Biochemist: The target is a YCII-related domain-containing protein: MKKTFFMKLIPPRSTFAHDMTDAEKAIMQEHIFYWKVLIQKGICITFGPVLDPAGVYGVAIVRIDDESQLAAIEANDPSVKHGVNKFESFPMIATFE

The starting nanobody, numbered sequentially along its chain, is: EVQLVESGGGLVEAGGSLRLSCVASGLTSSIVMMAWFRQVPGQEREFVSHIIVIGGSTYYADSVKGRFTISRDNAKNAMYLQMNELKPDDTAVYYCAAYIHSDDFVDGGWFKTFWGQGTQVTVSS

This is the structural model for those sequences.
Amino acid sequence: MKKTFFMKLIPPRSTFAHDMTDAEKAIMQEHIFYWKVLIQKGICITFGPVLDPAGVYGVAIVRIDDESQLAAIEANDPSVKHGVNKFESFPMIATFE
Amino acid sequence: EVQLVESGGGLVEAGGSLRLSCVASGLTSSIVMMAWFRQVPGQEREFVSHIIVIGGSTYYADSVKGRFTISRDNAKNAMYLQMNELKPDDTAVYYCAAYIHSDDFVDGGWFKTFWGQGTQVTVSS
């Protein structure tokens, strides 16, 4: 049975959306491509930035078989691999149509 | 594409007020956030304030909190910065920025960002 997880992508600073360096932008392009592939595979339900006025952060919603898959998904995100972003993730009770 | 035009800059004495305007044109329906930045020559661009288009939530840098107020007129695609109690340290070129929803995030960030040409604010002592 697949399980749903809420994954918060925590930027390196609250102003990240405003002040990414060129290096950070290049890493975030790889990050976006990574998540688009996960969308195509049916692993990721949706992802994108959350417009919190105190600081924009990222979110992804995934459906996977168990929590061990979650650790691999987090570790393979290019922005995590390069030390730009971190994940804070929680199991989620999801309602689908 | 989005074009942004700032206006309302000028020379003002310390303690005075100015109101900056930023009018957006072009593909404005995709704008999700707008911001003001300022820059003194030879220094990094400094965040001043932003406003989230949906809901109108605002945020301010500590250096301007309580003195500056950001607002937006959705019908005119205009953003404003009311600057009160101006100090010589507020002297800078002020830039408007607009953040566009992008299906692909192709510009390497969460948003595609457009900038105005800037408007000079000079606060004399």
């Amino acid at each position: 049975m697949k399980k749903t997880f809420f994954m918060k992508l925590i930027p390196p600073r609250s102003t990240f959306a405003h002040d990414m360096t060129d290096a950070e932008k290049a890493i975030m392009q790889e990050h976006i491509f990574y998540w688009k592939v996960l969308i195509q595979k049916g692993i990721c339900i949706t992802f994108g930035p959350v417009l919190d006025p105190a600081g924009v952060y990222g979110v992804a919603i995934v459906r996977i078989d168990d929590e061990s898959q979650l650790a691999a998904i987090e570790a393979n995100d290019p922005s995590v691999k390069h030390g730009v972003n971190k994940f804070e993730s929680f199991p989620m009770i999801a309602t689908f149509e | 594409e989005v074009q942004l035009v700032e206006s309302g800059g000028g020379l003002v004495e310390a303690g005075g007020s100015l109101r900056l305007s930023c009018v957006a044109s072009g593909l404005t329906s995709s704008i999700v956030m707008m911001a003001w930045f300022r820059q003194v020559p030879g220094q990094e661009r400094e965040f001043v304030s932003h406003i989230i288009v949906i809901g109108g939530s605002t945020y301010y840098a500590d250096s301007v909190k309580g003195r500056f107020t950001i607002s937006r007129d959705n019908a005119k695609n205009a953003m404003y910065l009311q600057m009160n109690e101006l100090k010589p340290d507020d002297t800078a070129v002020y830039y408007c920025a607009a953040y566009i929803h992008s299906d692909d995030f192709v510009d390497g960030g969460w948003f595609k960002t457009f900038w105005g040409q800037g408007t000079q604010v000079t606060v004399s002592s």

Structural biologist: Every structure and binding outcome here is a prediction, with no affinity measurement behind it.

Biochemist: Is H50N+I52K+Y99W+F105L predicted to bind more strongly or more weakly than the start?

Structural biologist: Far more weakly, with no reliable pose. Originally, binder H50 and Y99 hydrogen-bond to target H18, I52 rests against target L51 and P53, and F105 meets target I32. Any of these may matter, and the starting sequence remains the working design.

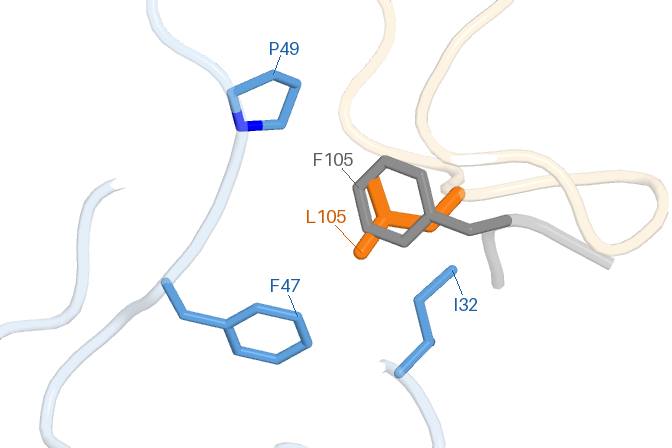
F105L near target I32, F47 and P49, with the old side chain gray, the new one orange and target residues blue. Each close-up shows one of several predicted models, with close polar atoms joined by dashes; a bond that most other predictions lack is treated as absent in the text.

Biochemist: Which better describes Y59W+S102D, a stronger predicted binder or a weaker one?

Structural biologist: A stronger one. In CDR2, W59 covers target P53 and A54 as tyrosine did, perhaps benefiting from its broader ring. Binder position 102 makes no lasting contact either way. I can't separate their effects, and both enter the working design.

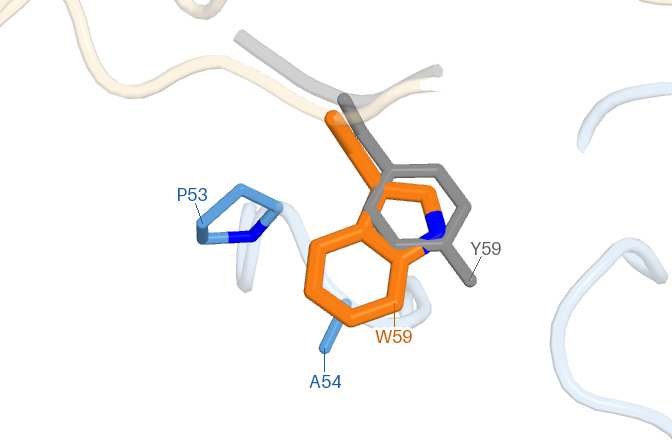
Y59W beside target P53 and A54.

Biochemist: Does D103G+G109Y favour binding or disfavour it?

Structural biologist: The prediction disfavours it. CDR3 position 103 loses its faint contact with target K36. Y109 reaches target F16, A17, M20 and M28, but binder W110 loses F16, A17 and M20 while gaining G48. The tyrosine seems to compete with its neighbour for one hydrophobic patch.

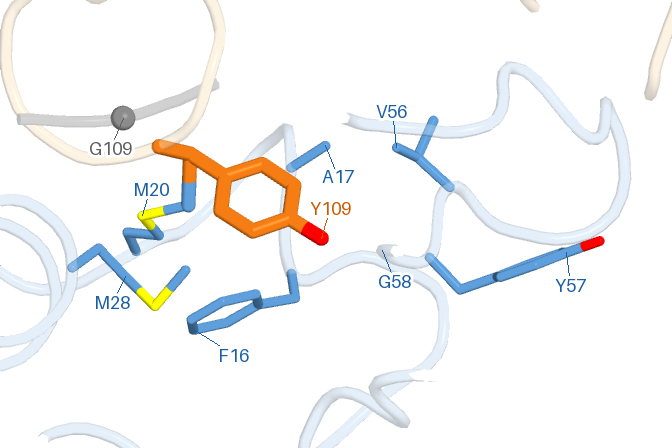
G109Y among target F16, A17, M20 and M28.

Biochemist: Should S57T+D104P+W110F+F111N count as gaining binding?

Structural biologist: No, it suffers a large predicted loss and has no dependable pose. Binder W110 normally fills the patch around target F16, M20 and Y57, while F111 lies against target A17, P49, L51 and V56. Shrinking one and making the other polar plausibly undermines that core, though the other mutations may contribute.

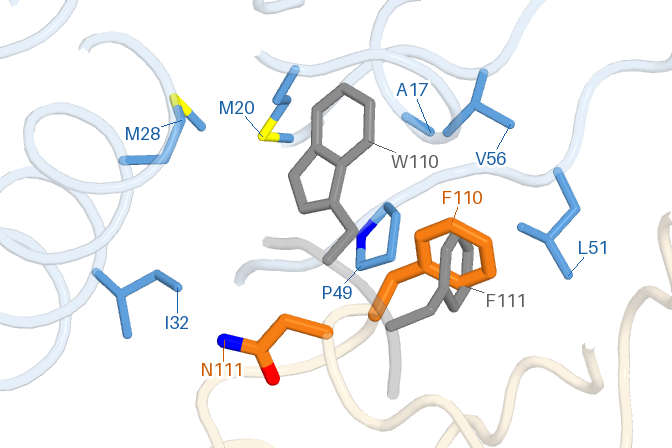
W110F and F111N near target A17, M28, P49 and L51.

Biochemist: Hypothetically, would I52W+D104R+F111Y weaken the nanobody's hold on the target or tighten it?

Structural biologist: It is predicted to weaken it greatly, and the model cannot place the variant reliably. Tryptophan may crowd target L51 and P53, arginine brings positive charge near target K36, and tyrosine adds a hydroxyl to a nonpolar site. These are only candidate explanations.

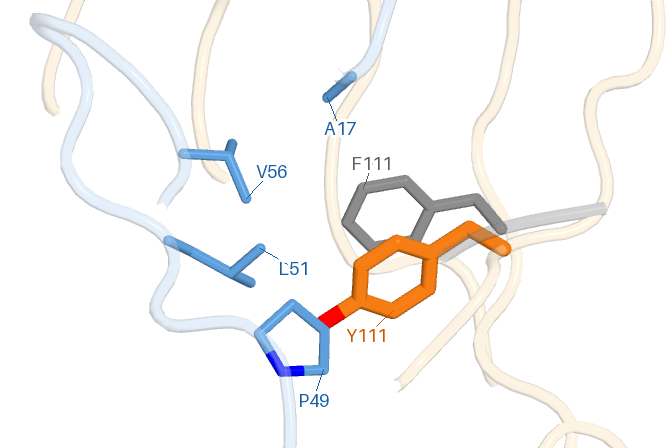
F111Y, overlaid on the earlier design's pose, near target A17, P49, L51 and V56.

Biochemist: How does A35S+S57T+F105E+G108L alter recognition?

Structural biologist: Predicted recognition worsens greatly, and the pose is uncertain. Binder F105 had leaned on target I32 and K36, and S57 on target P53. Binder A35 and G108 only brushed the target, so larger residues may lack room, but the contacts identify no culprit.

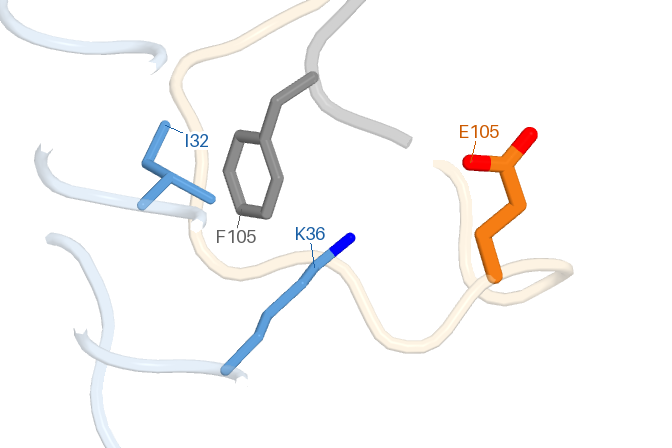
F105E, overlaid on the earlier design's pose, near target I32 and K36.

Biochemist: Stronger or weaker for H50L+I52Y+W59F+D103Q?

Structural biologist: Weaker, as modelled. Binder Y52 gains a hydrogen bond to target D52's backbone, and Q103's backbone gains one to target K36. However, L50 cannot reproduce histidine's hydrogen bonds to target H18 and the P53 backbone, F59 loses target A54, and binder V32 and F111 leave target L51. The losses apparently outweigh the gains.

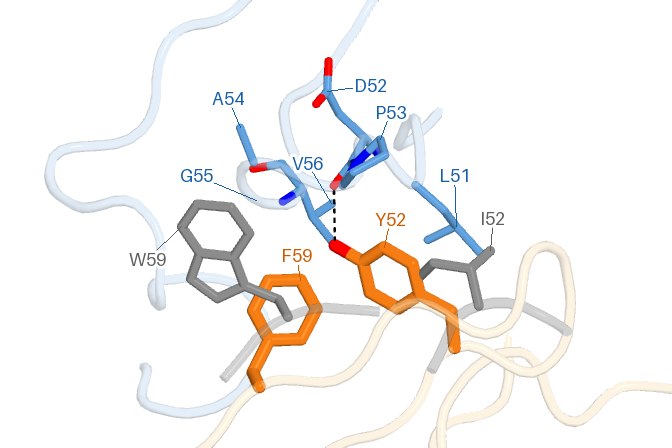
I52Y and W59F along target L51 through V56.

Biochemist: Is I100V+H101Y+D103E a stronger binder than the working design, or a weaker one?

Structural biologist: A stronger one, by prediction. In CDR3, Y101 meets target P49, where histidine had no steady contact; aromatic rings often sit well against proline. E103's backbone hydrogen-bonds to target K36, and the unchanged binder D104 forms a salt bridge with that lysine. Position 100 stays off the target. All three join the working design, with the credit undivided.

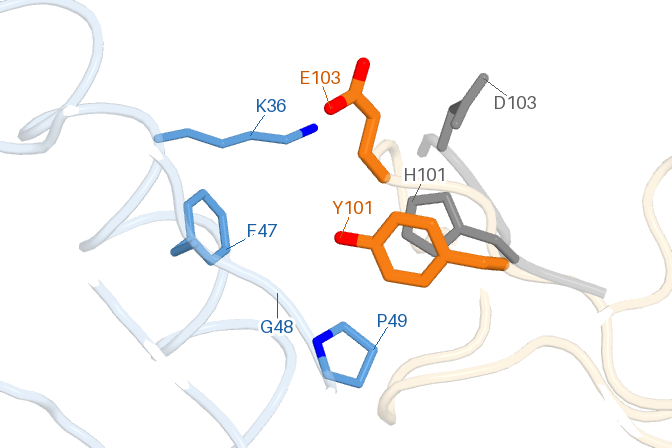
H101Y and D103E near target K36, F47, G48 and P49.

Biochemist: Is binding favoured or disfavoured by I52N+S57W+Y99F+F105L?

Structural biologist: Heavily disfavoured in the prediction, with no trustworthy pose. Phenylalanine lacks the hydroxyl that binder Y99 offers target H18, asparagine puts a polar group against target L51, and tryptophan adds bulk beside target P53. Any of these could hurt.

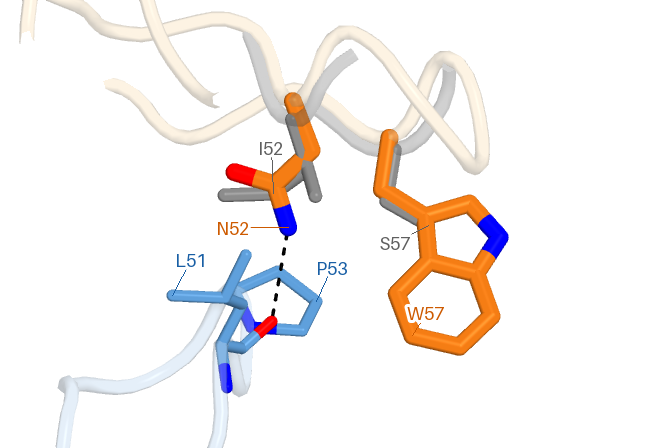
I52N and S57W near target L51 and P53.

Biochemist: Is S57G+V106Y+G108V+G109L a gain-of-binding variant?

Structural biologist: No, it is expected to lose binding. Binder L109 now lies against target K25, M28 and Q29, and Y106 against K36, while the backbone hydrogen bond to Q29 passes from binder position 106 to D107. But binder D104's salt bridge disappears, and G57 only grazes target P53. Added bulk may shift the loop unhelpfully.

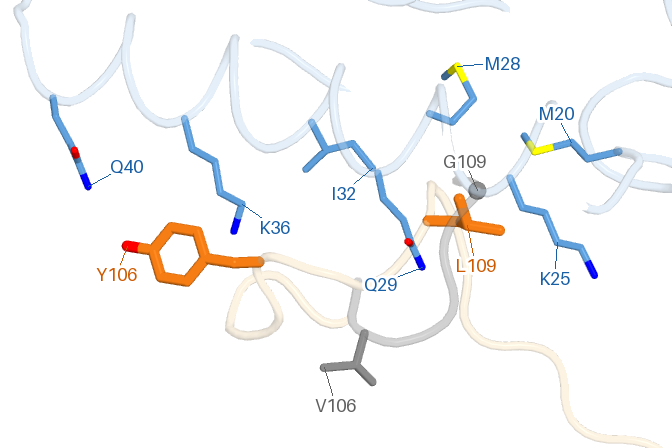
G109L and V106Y near target K25, M28, Q29 and K36.

Biochemist: Would V32K+G109F leave the nanobody a worse binder or a better one?

Structural biologist: A far worse one, the model suggests. In CDR1, lysine keeps little of valine's hydrophobic contact with target L51. F109 settles against target M20, while binder W110 loses target P11, F16 and A17 and picks up G58. As with tyrosine, a ring at 109 appears to displace W110.

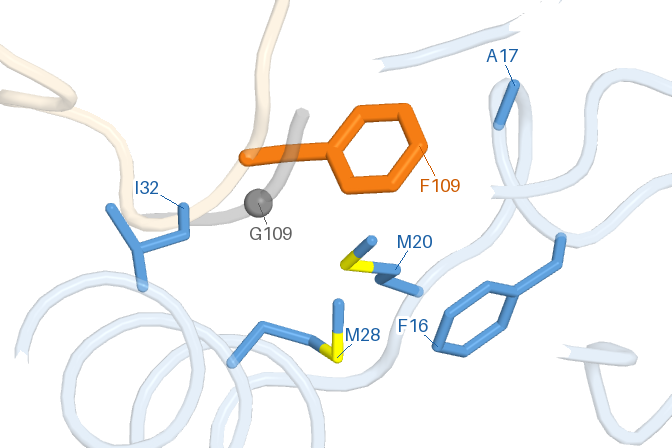
G109F near target F16, A17, M20, M28 and I32.

Biochemist: What does Y99W+D104S+G109P+F111L do to recognition?

Structural biologist: Computed recognition deteriorates sharply, leaving no credible pose. The mutations remove the binder's hydroxyl for target H18, its salt-bridging charge for target K36, a flexible glycine and the ring at 111. Their individual costs are unknown.

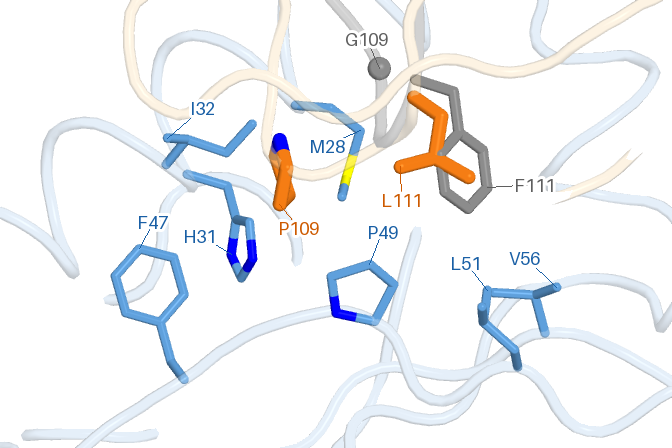
G109P and F111L, overlaid on the earlier design's pose, near target M28, I32, P49 and L51.

Biochemist: And G109P+F111I, stronger or weaker?

Structural biologist: Predicted to be far weaker, again without a settled pose. Proline restricts the backbone just before binder W110, and isoleucine lacks phenylalanine's flat face for target P49 and L51. Either could be enough.

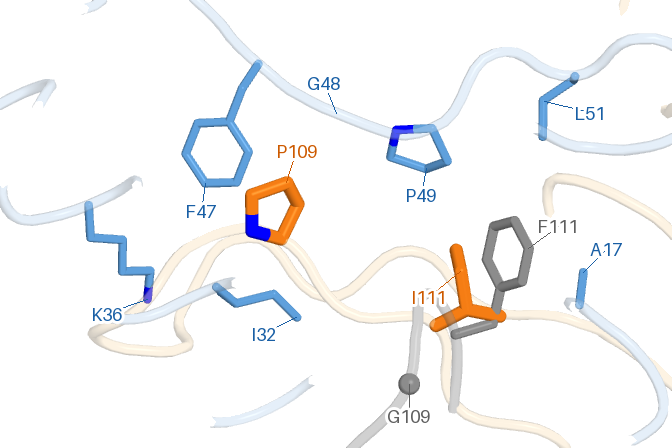
F111I and G109P, overlaid on the earlier design's pose, near target A17, I32, P49 and L51.

Biochemist: Does T58I+D104E+G109N+F111L make a stronger binder or a weaker one?

Structural biologist: A much weaker one in the model, whose pose is unreliable. Binder T58 hardly met target P53, and E104 retains the charge suited to target K36. I therefore suspect the changes at 109 and 111 more, though neither is isolated.

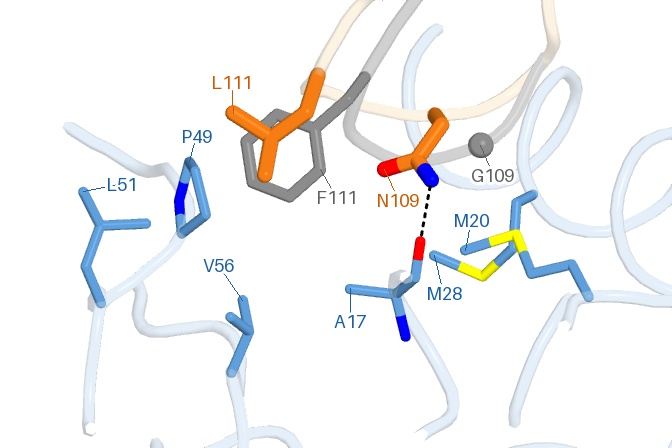
F111L and G109N near target A17, M20, M28, P49 and L51.

Biochemist: Does S29D+F105K+K112L+T113V favour or disfavour binding?

Structural biologist: The prediction favours it. None of the new residues touches the target steadily, and position 105 gives up its contacts with target Q29 and I32. Instead, binder V106 nestles against both, and D107's backbone hydrogen-bonds to Q29, although W110 loses target P11. CDR3 may settle more favourably, but the contacts explain this only partly. All four enter the working design.

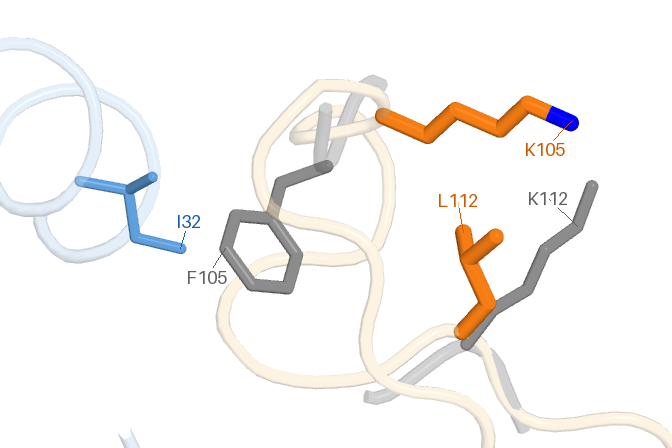
F105K and K112L, with target I32.

Biochemist: Would you call I52R+Y101E+E103T+F111H a gain in binding?

Structural biologist: No, predicted binding falls steeply, and no pose is convincing. Charged or polar groups replace binder I52, Y101 and F111, which cover the nonpolar stretch around target P49 and L51. Burying them there is probably costly, and T103 also removes a negative charge near target K36.

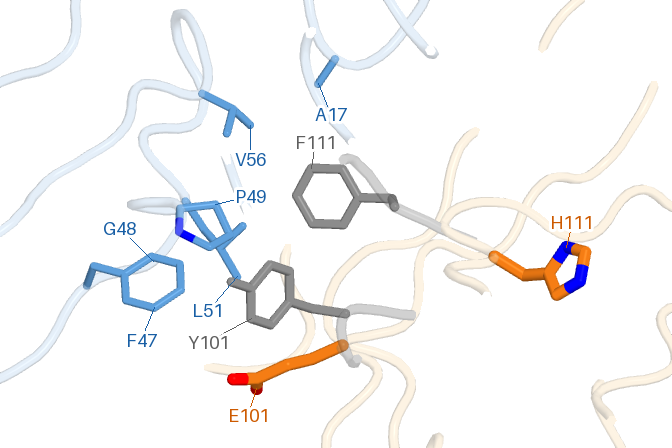
F111H and Y101E, overlaid on the earlier design's pose, near target A17, P49, L51 and V56.

Biochemist: Which design is best overall?

Structural biologist: The one carrying S29D+Y59W+I100V+H101Y+S102D+D103E+F105K+K112L+T113V, which has a confidently modelled interface and is predicted to bind far better than the start: EVQLVESGGGLVEAGGSLRLSCVASGLTDSIVMMAWFRQVPGQEREFVSHIIVIGGSTWYADSVKGRFTISRDNAKNAMYLQMNELKPDDTAVYYCAAYVYDEDKVDGGWFLVFWGQGTQVTVSS

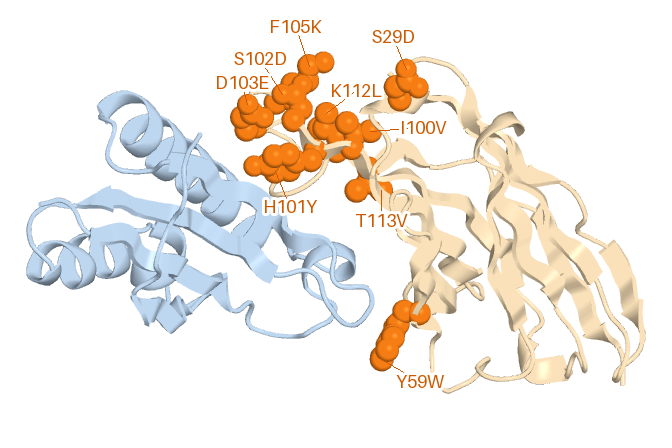
The final complex, with the target pale blue, the binder pale orange and side chains that differ from the start as orange spheres.

Biochemist: What does this target want from a binder?

Structural biologist: The predictions favour an aromatic core, with binder W110 in the patch formed by target F16, A17, M20, M28, P49, V56 and Y57, and F111 beside it, reaching target L51. Target H18 suits hydrogen-bonding rings at binder H50 and Y99, surrounded by M33, F37 and F47.

Along target P49 to A54, they favour nonpolar contact from binder V32, I52, W59 and Y101, with a small residue at 57. On the helix, target K36 suits acidic binder residues at 103 and 104, while target Q29 takes backbone hydrogen bonds from binder V106 and D107. Binder position 105 can do without a ring.

They argue against replacing binder G109, especially with a ring that crowds W110, against substituting I52 or F111, and against stripping the hydrogen bonds to target H18. Every variant combines mutations, so these preferences are inferred from groups of changes.